Fitting a minibinder to a ribosomal subunit interface protein

The surface this binder covers is a largely helical face of the ribosomal subunit interface protein from Candidatus Yanofskybacteria. It has a small hydrophobic patch of proline, valine and phenylalanine, bordered by charged side chains. The 76-residue minibinder meets it with its third and fourth helices and the loop between them.

Target sequence: MRIDIFAKNLELTDPIKVFIENKIGGLEKLFKPNDNVSARVEISRTTKRHKSGEVFYAEANFNAGGQLLRANAEDLDVRNAITNVKDALKIEIKKFKERKKDLKRKPKK

Starting binder: SEEEIFKRLLKAAVKVLGEDEVKKLIEEAKGGSKKVLYNKMWDALEKLPSSEAVREALRITVKAMDEEEEAEEEEQ

Here is the predicted structure of the unmutated complex.
Amino acid sequence: MRIDIFAKNLELTDPIKVFIENKIGGLEKLFKPNDNVSARVEISRTTKRHKSGEVFYAEANFNAGGQLLRANAEDLDVRNAITNVKDALKIEIKKFKERKKDLKRKPKK
Amino acid sequence: SEEEIFKRLLKAAVKVLGEDEVKKLIEEAKGGSKKVLYNKMWDALEKLPSSEAVREALRITVKAMDEEEEAEEEEQ
């Protein structure tokens, strides 16, 4: 699947790229090979302060066959923020599949 | 499987970190979960100059992390 990665106020290093590509890209396994899925991921260092250091922000816009699913998270560790986004997207994908299933079975007047 | 991904990780990590450093990371993570080792492995790998070998080791590390996470979910 295609994943477009953007960084603001931090360097987009190869390790961070690899992490995003594998964590977010792993969600492709929840779809059929012919399903059209892609994602746009943004990571940034925020201006927020915390006792333990800098706060990182991650968000993803996941396109599932034309439906846009979105999640974001903040964490003191950029990898944790990305993982939390992946977990949240997993929930949104489940909701999307349930809505799609319900629409097919929804009674009409 | 989990043993296959772990063996592949060790081979890839030794290639870029060397046997001594990998043995050190394993000893430091002794007594903890595999997650401790994988995080230590990641921290060591991300300090290295970019190369295809380093990228491959990073990919295998993330795959090992994912497999451990999935195993924990199945235990629930």
């Amino acid at each position: 699947m295609r994943i477009d990665i953007f960084a603001k106020n931090l360097e987009l290093t190869d390790p961070i790229k690899v992490f995003i590509e594998n964590k977010i890209g792993g969600l492709e396994k929840l779809f059929k090979p012919n399903d059209n899925v892609s994602a746009r991921v943004e990571i940034s260092r925020t201006t927020k302060r915390h006792k333990s250091g800098e706060v990182f922000y991650a968000e993803a816009n996941f396109n599932a066959g034309g439906q846009l699913l979105r999640a974001n998270a903040e964490d003191l560790d950029v990898r944790n923020a990305i993982t939390n986004v992946k977990d949240a997207l997993k929930i949104e994908i489940k909701k999307f599949k349930e809505r799609k299933k319900d629409l097919k079975r929804k009674p009409k007047k | 499987s989990e043993e296959e991904i772990f063996k592949r990780l060790l081979k890839a990590a030794v290639k870029v970190l060397g046997e001594d450093e990998v043995k050190k990371l394993i000893e430091e993570a002794k007594g903890g979960s595999k997650k401790v080792l994988y995080n230590k492995m990641w921290d060591a790998l991300e300090k290295l100059p970019s190369s295809e070998a380093v990228r491959e080791a990073l990919r295998i590390t993330v795959k090992a992390m994912d497999e451990e996470e999935e195993a924990e979910e199945e235990e629930q």

Every structure and outcome here is a computational prediction, and none comes from an assay. Each round mutates the current lead, initially the starting binder, and is compared with it. Mutations always refer to the binder.

Round 1 tries L58F in helix 4, which is predicted to impair binding severely. Leucine rests against the target's Pro15 and Val18, whereas the mutant yields no reliable model of the complex. The larger, rigid ring may not fit that space, and the leucine stays.

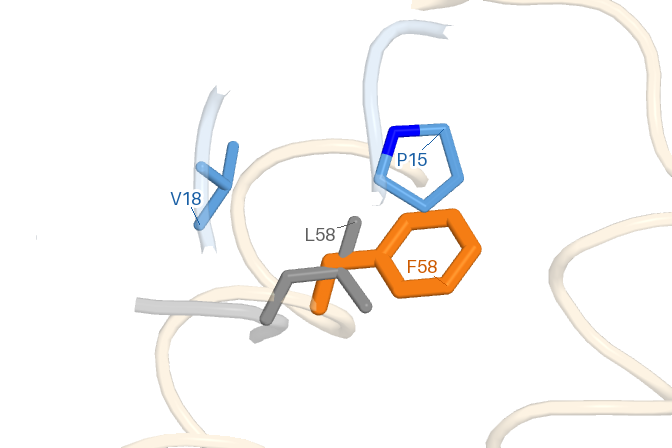
L58F beside target Pro15 and Val18, with the old side chain gray, the new one orange and target residues blue. Here and below, any dashes link polar atoms that lie close in one sampled model; the text follows the consensus of the predictions, so the two can differ.

In round 2, R59L, also in helix 4, is predicted to impair binding and is dropped. Leucine touches the target's Val18 just as arginine does, while elsewhere the binder's Asn39 loses its hydrogen bond to target Arg79. Extra hydrophobicity seems to buy nothing here.

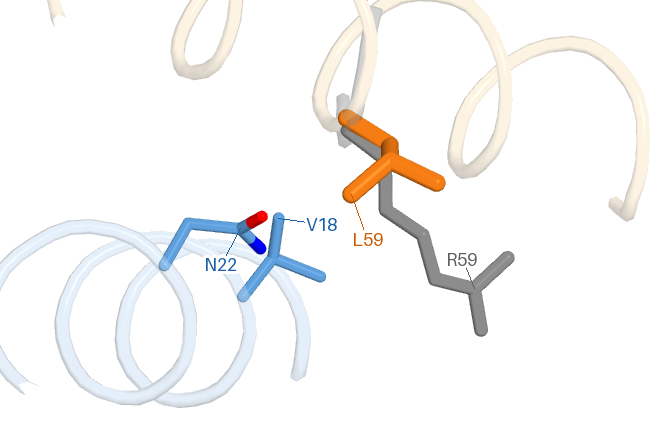
R59L with target Val18 and Asn22.

Round 3 brings D66V, farther along helix 4, and a large predicted loss of binding. Aspartate forms a salt bridge with the target's Lys23, but with valine the binder cannot be placed with confidence. Valine offers lysine no polar partner and is a mediocre helix former, either of which could matter. The mutation is discarded.

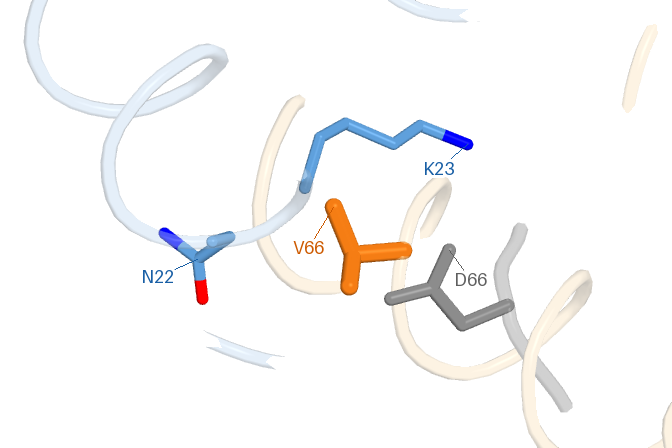
D66V with target Asn22 and Lys23.

R55H, near the start of helix 4, leaves predicted binding about the same in round 4. Arginine's salt bridge to the target's Asp14 gives way to a hydrogen bond and close contact with that residue, which apparently compensate. The binder's Asn39 and Arg59 lose their target contacts. With nothing gained, arginine remains.

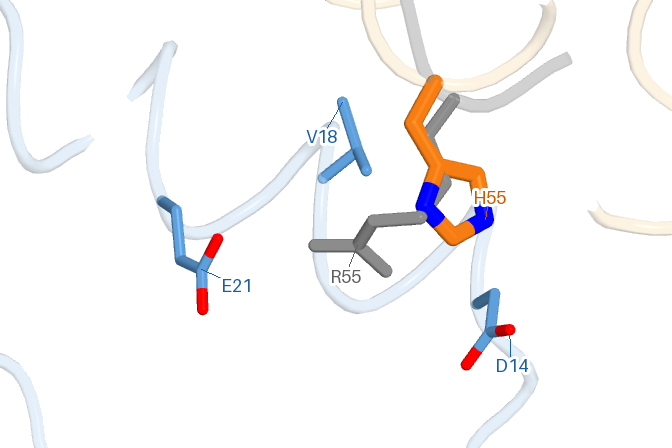
R55H with target Asp14, Val18 and Glu21.

Round 5 makes W42F in helix 3, and this is predicted to improve binding. Both rings lie against the target's Pro15, Phe19 and Arg79, and the binder's Arg59 slips off target Val18. Since the ring's partners are unchanged, a snugger fit for the smaller phenylalanine is only an inference. This design becomes the current lead.

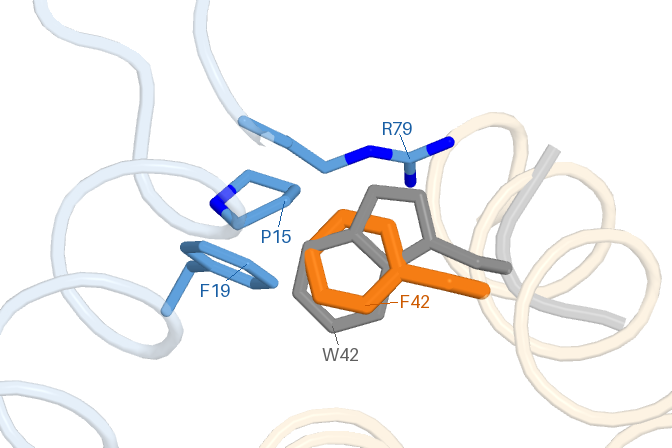
W42F with target Pro15, Phe19 and Arg79.

Next door, round 6's D43Y is predicted to impair binding sharply. Aspartate pairs with the target's Arg79, while the tyrosine version has no dependable docked arrangement. A bulky ring may crowd that arginine, and the mutation is not kept.

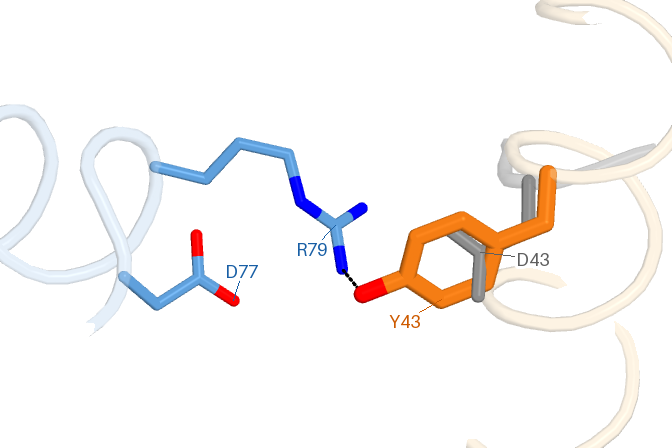
D43Y with target Asp77 and Arg79.

Round 7 tests R55Y, for which predicted binding falls steeply. In the current lead, arginine bridges to the target's Asp14 and also touches Val18. Tyrosine contacts and hydrogen-bonds to Asp14, much as histidine does, but the binder's Ser50 now loses its own bond to that aspartate. The larger ring may disturb this corner, so it is set aside.

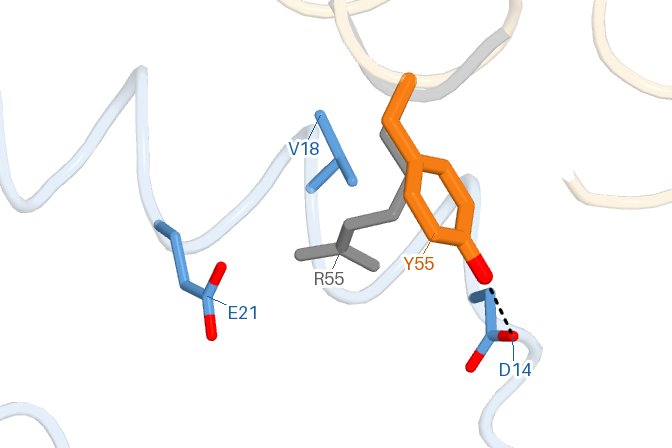
R55Y with target Asp14, Val18 and Glu21.

With E67A in helix 4, round 8 is predicted to improve binding. Neither side chain makes lasting contact with the target, so the interface does not explain the gain. Alanine favors helices and may ease repulsion in this very acidic stretch of the binder. The mutation joins W42F in the current lead.

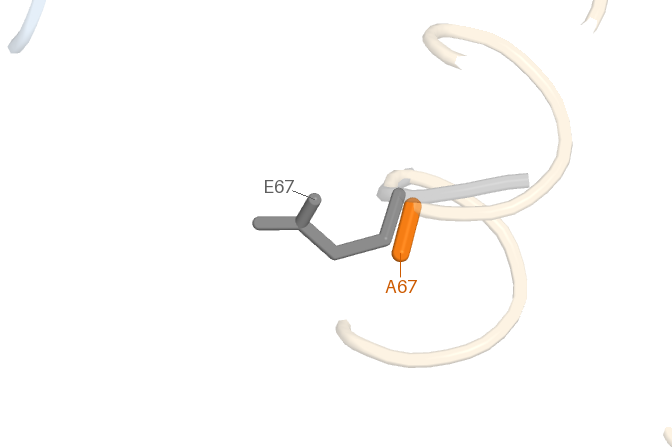
E67A, with no target residue near enough to be drawn.

Round 9 shortens a helix 4 side chain with E70D, and predicted binding hardly moves. Glu70 pairs with the target's Lys29 in the starting design but has no stable partner in the current lead. Aspartate forms salt bridges to target Lys29 and Lys90, yet exposed ion pairs often add little because water competes for them. Glutamate stays.

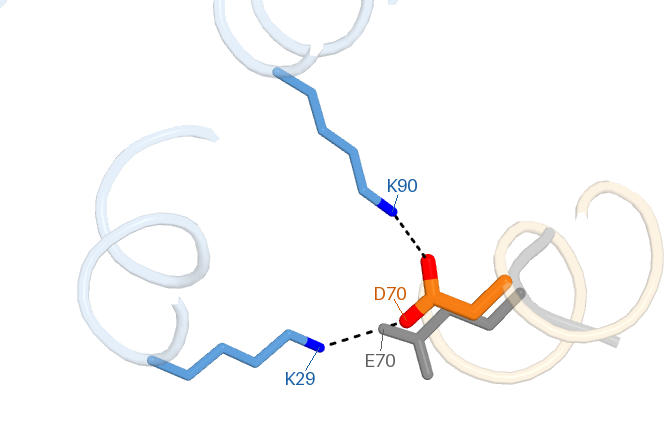
E70D with target Lys29 and Lys90.

Round 10 combines F42Y/V62Q, a pair predicted to impair binding heavily. The binder's Phe42 and Val62, in helix 4, both cover the target's Phe19, with the valine also touching Asn22 and Lys23. No trustworthy complex emerges for the mutant. Both changes bring polar groups to the hydrophobic patch, though their effects cannot be separated, and neither is kept.

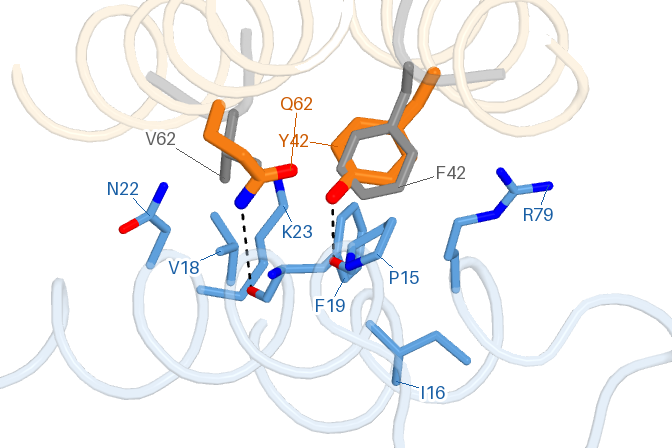
F42Y/V62Q with target residues including Pro15, Phe19, Asn22, Lys23 and Arg79.

In round 11, D43E/E73N also brings a large predicted drop in binding. Glu43 preserves the salt bridge to the target's Arg79, and the binder's Asn39 regains its bond there. Near the end of helix 4, Asn73 gives up glutamate's salt bridge to target Lys90, along with an unfavorable approach to Asp87. The lost bridge or the longer side chain at 43 could be responsible. Both are dropped.

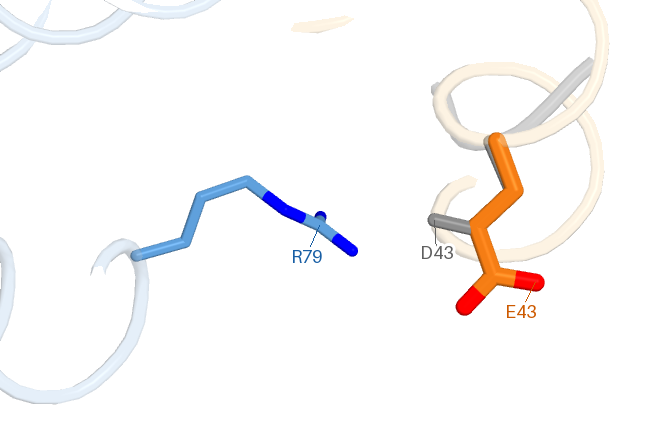
D43E with target Arg79.

Round 12 tries F42Y/V62I, which is predicted to impair binding greatly. Tyrosine keeps the ring's contacts and adds a hydrogen bond to the backbone of target Pro15. Isoleucine keeps valine's contacts and reaches target Val18, which the binder's Leu58 no longer touches. The added bulk may unsettle the packing. Tyr42 is common to this round and round 10 but is never tested alone, so the blame remains shared. The current lead stands.

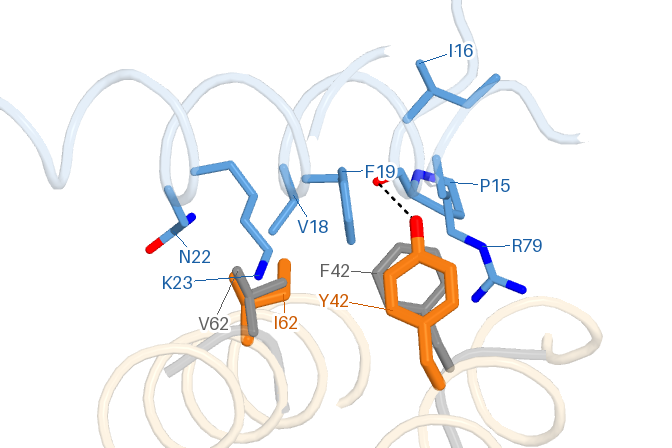
F42Y/V62I with target residues including Pro15, Val18, Phe19, Lys23 and Arg79.

D43S/D66N, in round 13, is predicted to improve binding. Serine trades the salt bridge with the target's Arg79 for a hydrogen bond. Asparagine does likewise at target Lys23 and also bonds to the backbone of Asn22. Compact polar groups seem sufficient at these sites, perhaps because they cost less to pull from water than charges do. Neither mutation can take sole credit, and both enter the current lead.

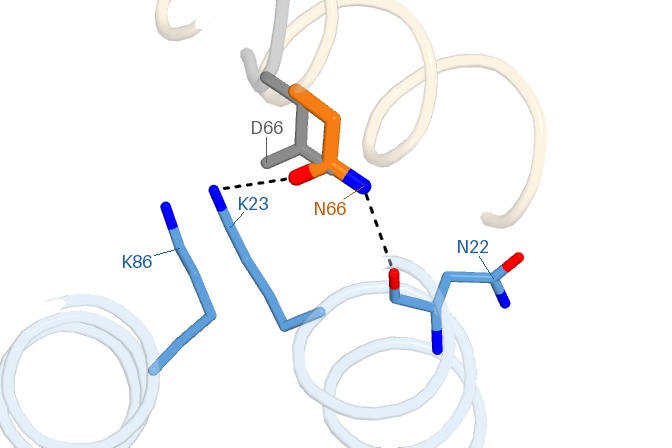
D66N with target Asn22, Lys23 and Lys86.

Round 14 reverses a charge in helix 3 with E46R, at a steep predicted cost to binding. Either side chain leans on the target's Pro15, but arginine puts a positive charge close to target Arg79. Repulsion is the likely explanation, and glutamate is retained.

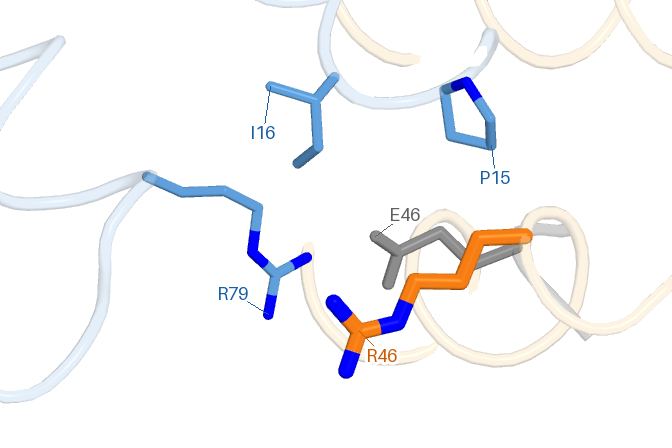
E46R with target Pro15, Ile16 and Arg79.

For M65E in helix 4, round 15 predicts essentially unchanged binding. Methionine lies against the target's Phe19 and Lys23, whereas glutamate forms a salt bridge with Lys23. The ion pair appears to offset the lost packing, and the current lead keeps methionine.

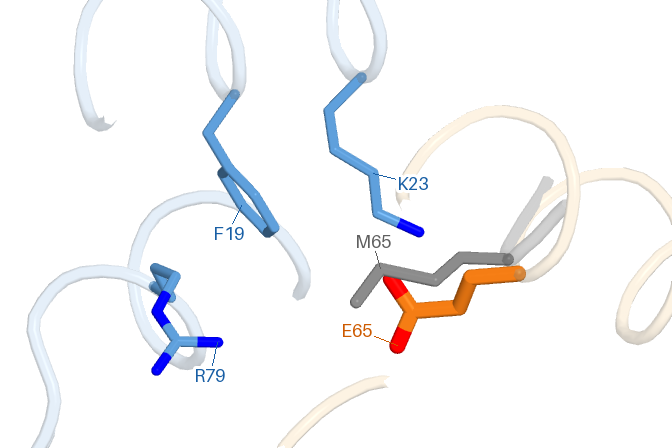
M65E with target Phe19, Lys23 and Arg79.

Round 16 introduces E70Y/E73V, and the pair is predicted to impair binding markedly. Unlike the unengaged glutamate, Tyr70 touches the target's Gly26 and Lys29 and hydrogen-bonds to the backbone of Gly26 and Leu27. Val73 meets target Leu30 in place of the bridge to Lys90, and the binder's Glu69 switches a salt bridge from target Lys23 to Lys90. The new contacts may come at the price of a shifted helix end. Neither mutation is carried forward.

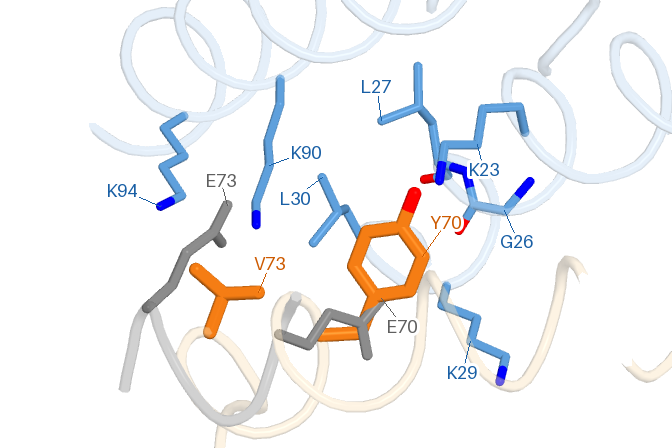
E70Y/E73V, with the old binder laid onto the new pose, near target residues including Lys23, Gly26, Lys29, Leu30 and Lys90.

Round 17 makes S50T in the loop, with no appreciable change in predicted binding. Serine hydrogen-bonds to the target's Asp14, while threonine simply rests against it. That bond seems dispensable in itself, so its loss probably does not fully explain round 7. Serine stays.

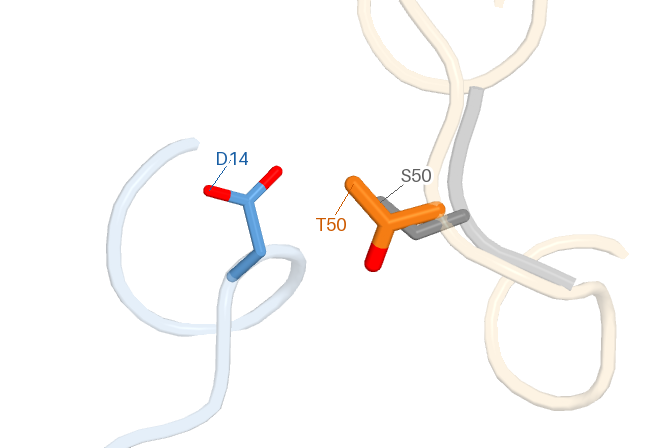
S50T with target Asp14.

The best design overall is the round 13 lead, carrying W42F/D43S/D66N/E67A. It is predicted to bind far better than the starting binder, and its interface is modelled with confidence.

Final binder: SEEEIFKRLLKAAVKVLGEDEVKKLIEEAKGGSKKVLYNKMFSALEKLPSSEAVREALRITVKAMNAEEEAEEEEQ

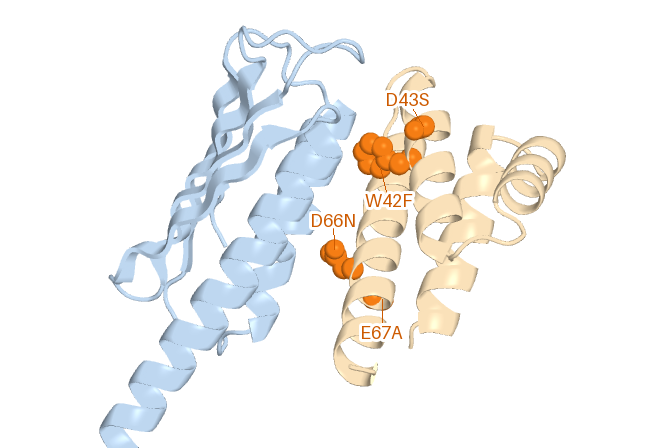
The whole final complex, with the target pale blue, the binder pale orange and side chains that differ from the start as orange spheres.

The predictions favor a closely fitted hydrophobic center, with the binder's Phe42, Leu58 and Val62 covering the target's Pro15, Val18 and Phe19. Phenylalanine is preferred to tryptophan at 42, and designs that enlarge this trio or add polarity to it fare badly. At its edge, binder position 65 accepts methionine or glutamate.

Around that center, the predictions favor polar partners. The binder's Ser43 and Asn66 work as a pair against target Arg79, Asn22 and Lys23, and arginine or histidine at 55 suits target Asp14. The binder's Glu69 and Glu73 meet target Lys23, Lys86 and Lys90, and both designs that replace Glu73 lose ground, though each carries another mutation. Away from the contacts, alanine is preferred at 67. The things to avoid are tyrosine at 43 or 55, leucine at 59, valine at 66, and a positive charge at 46 next to the target's Arg79.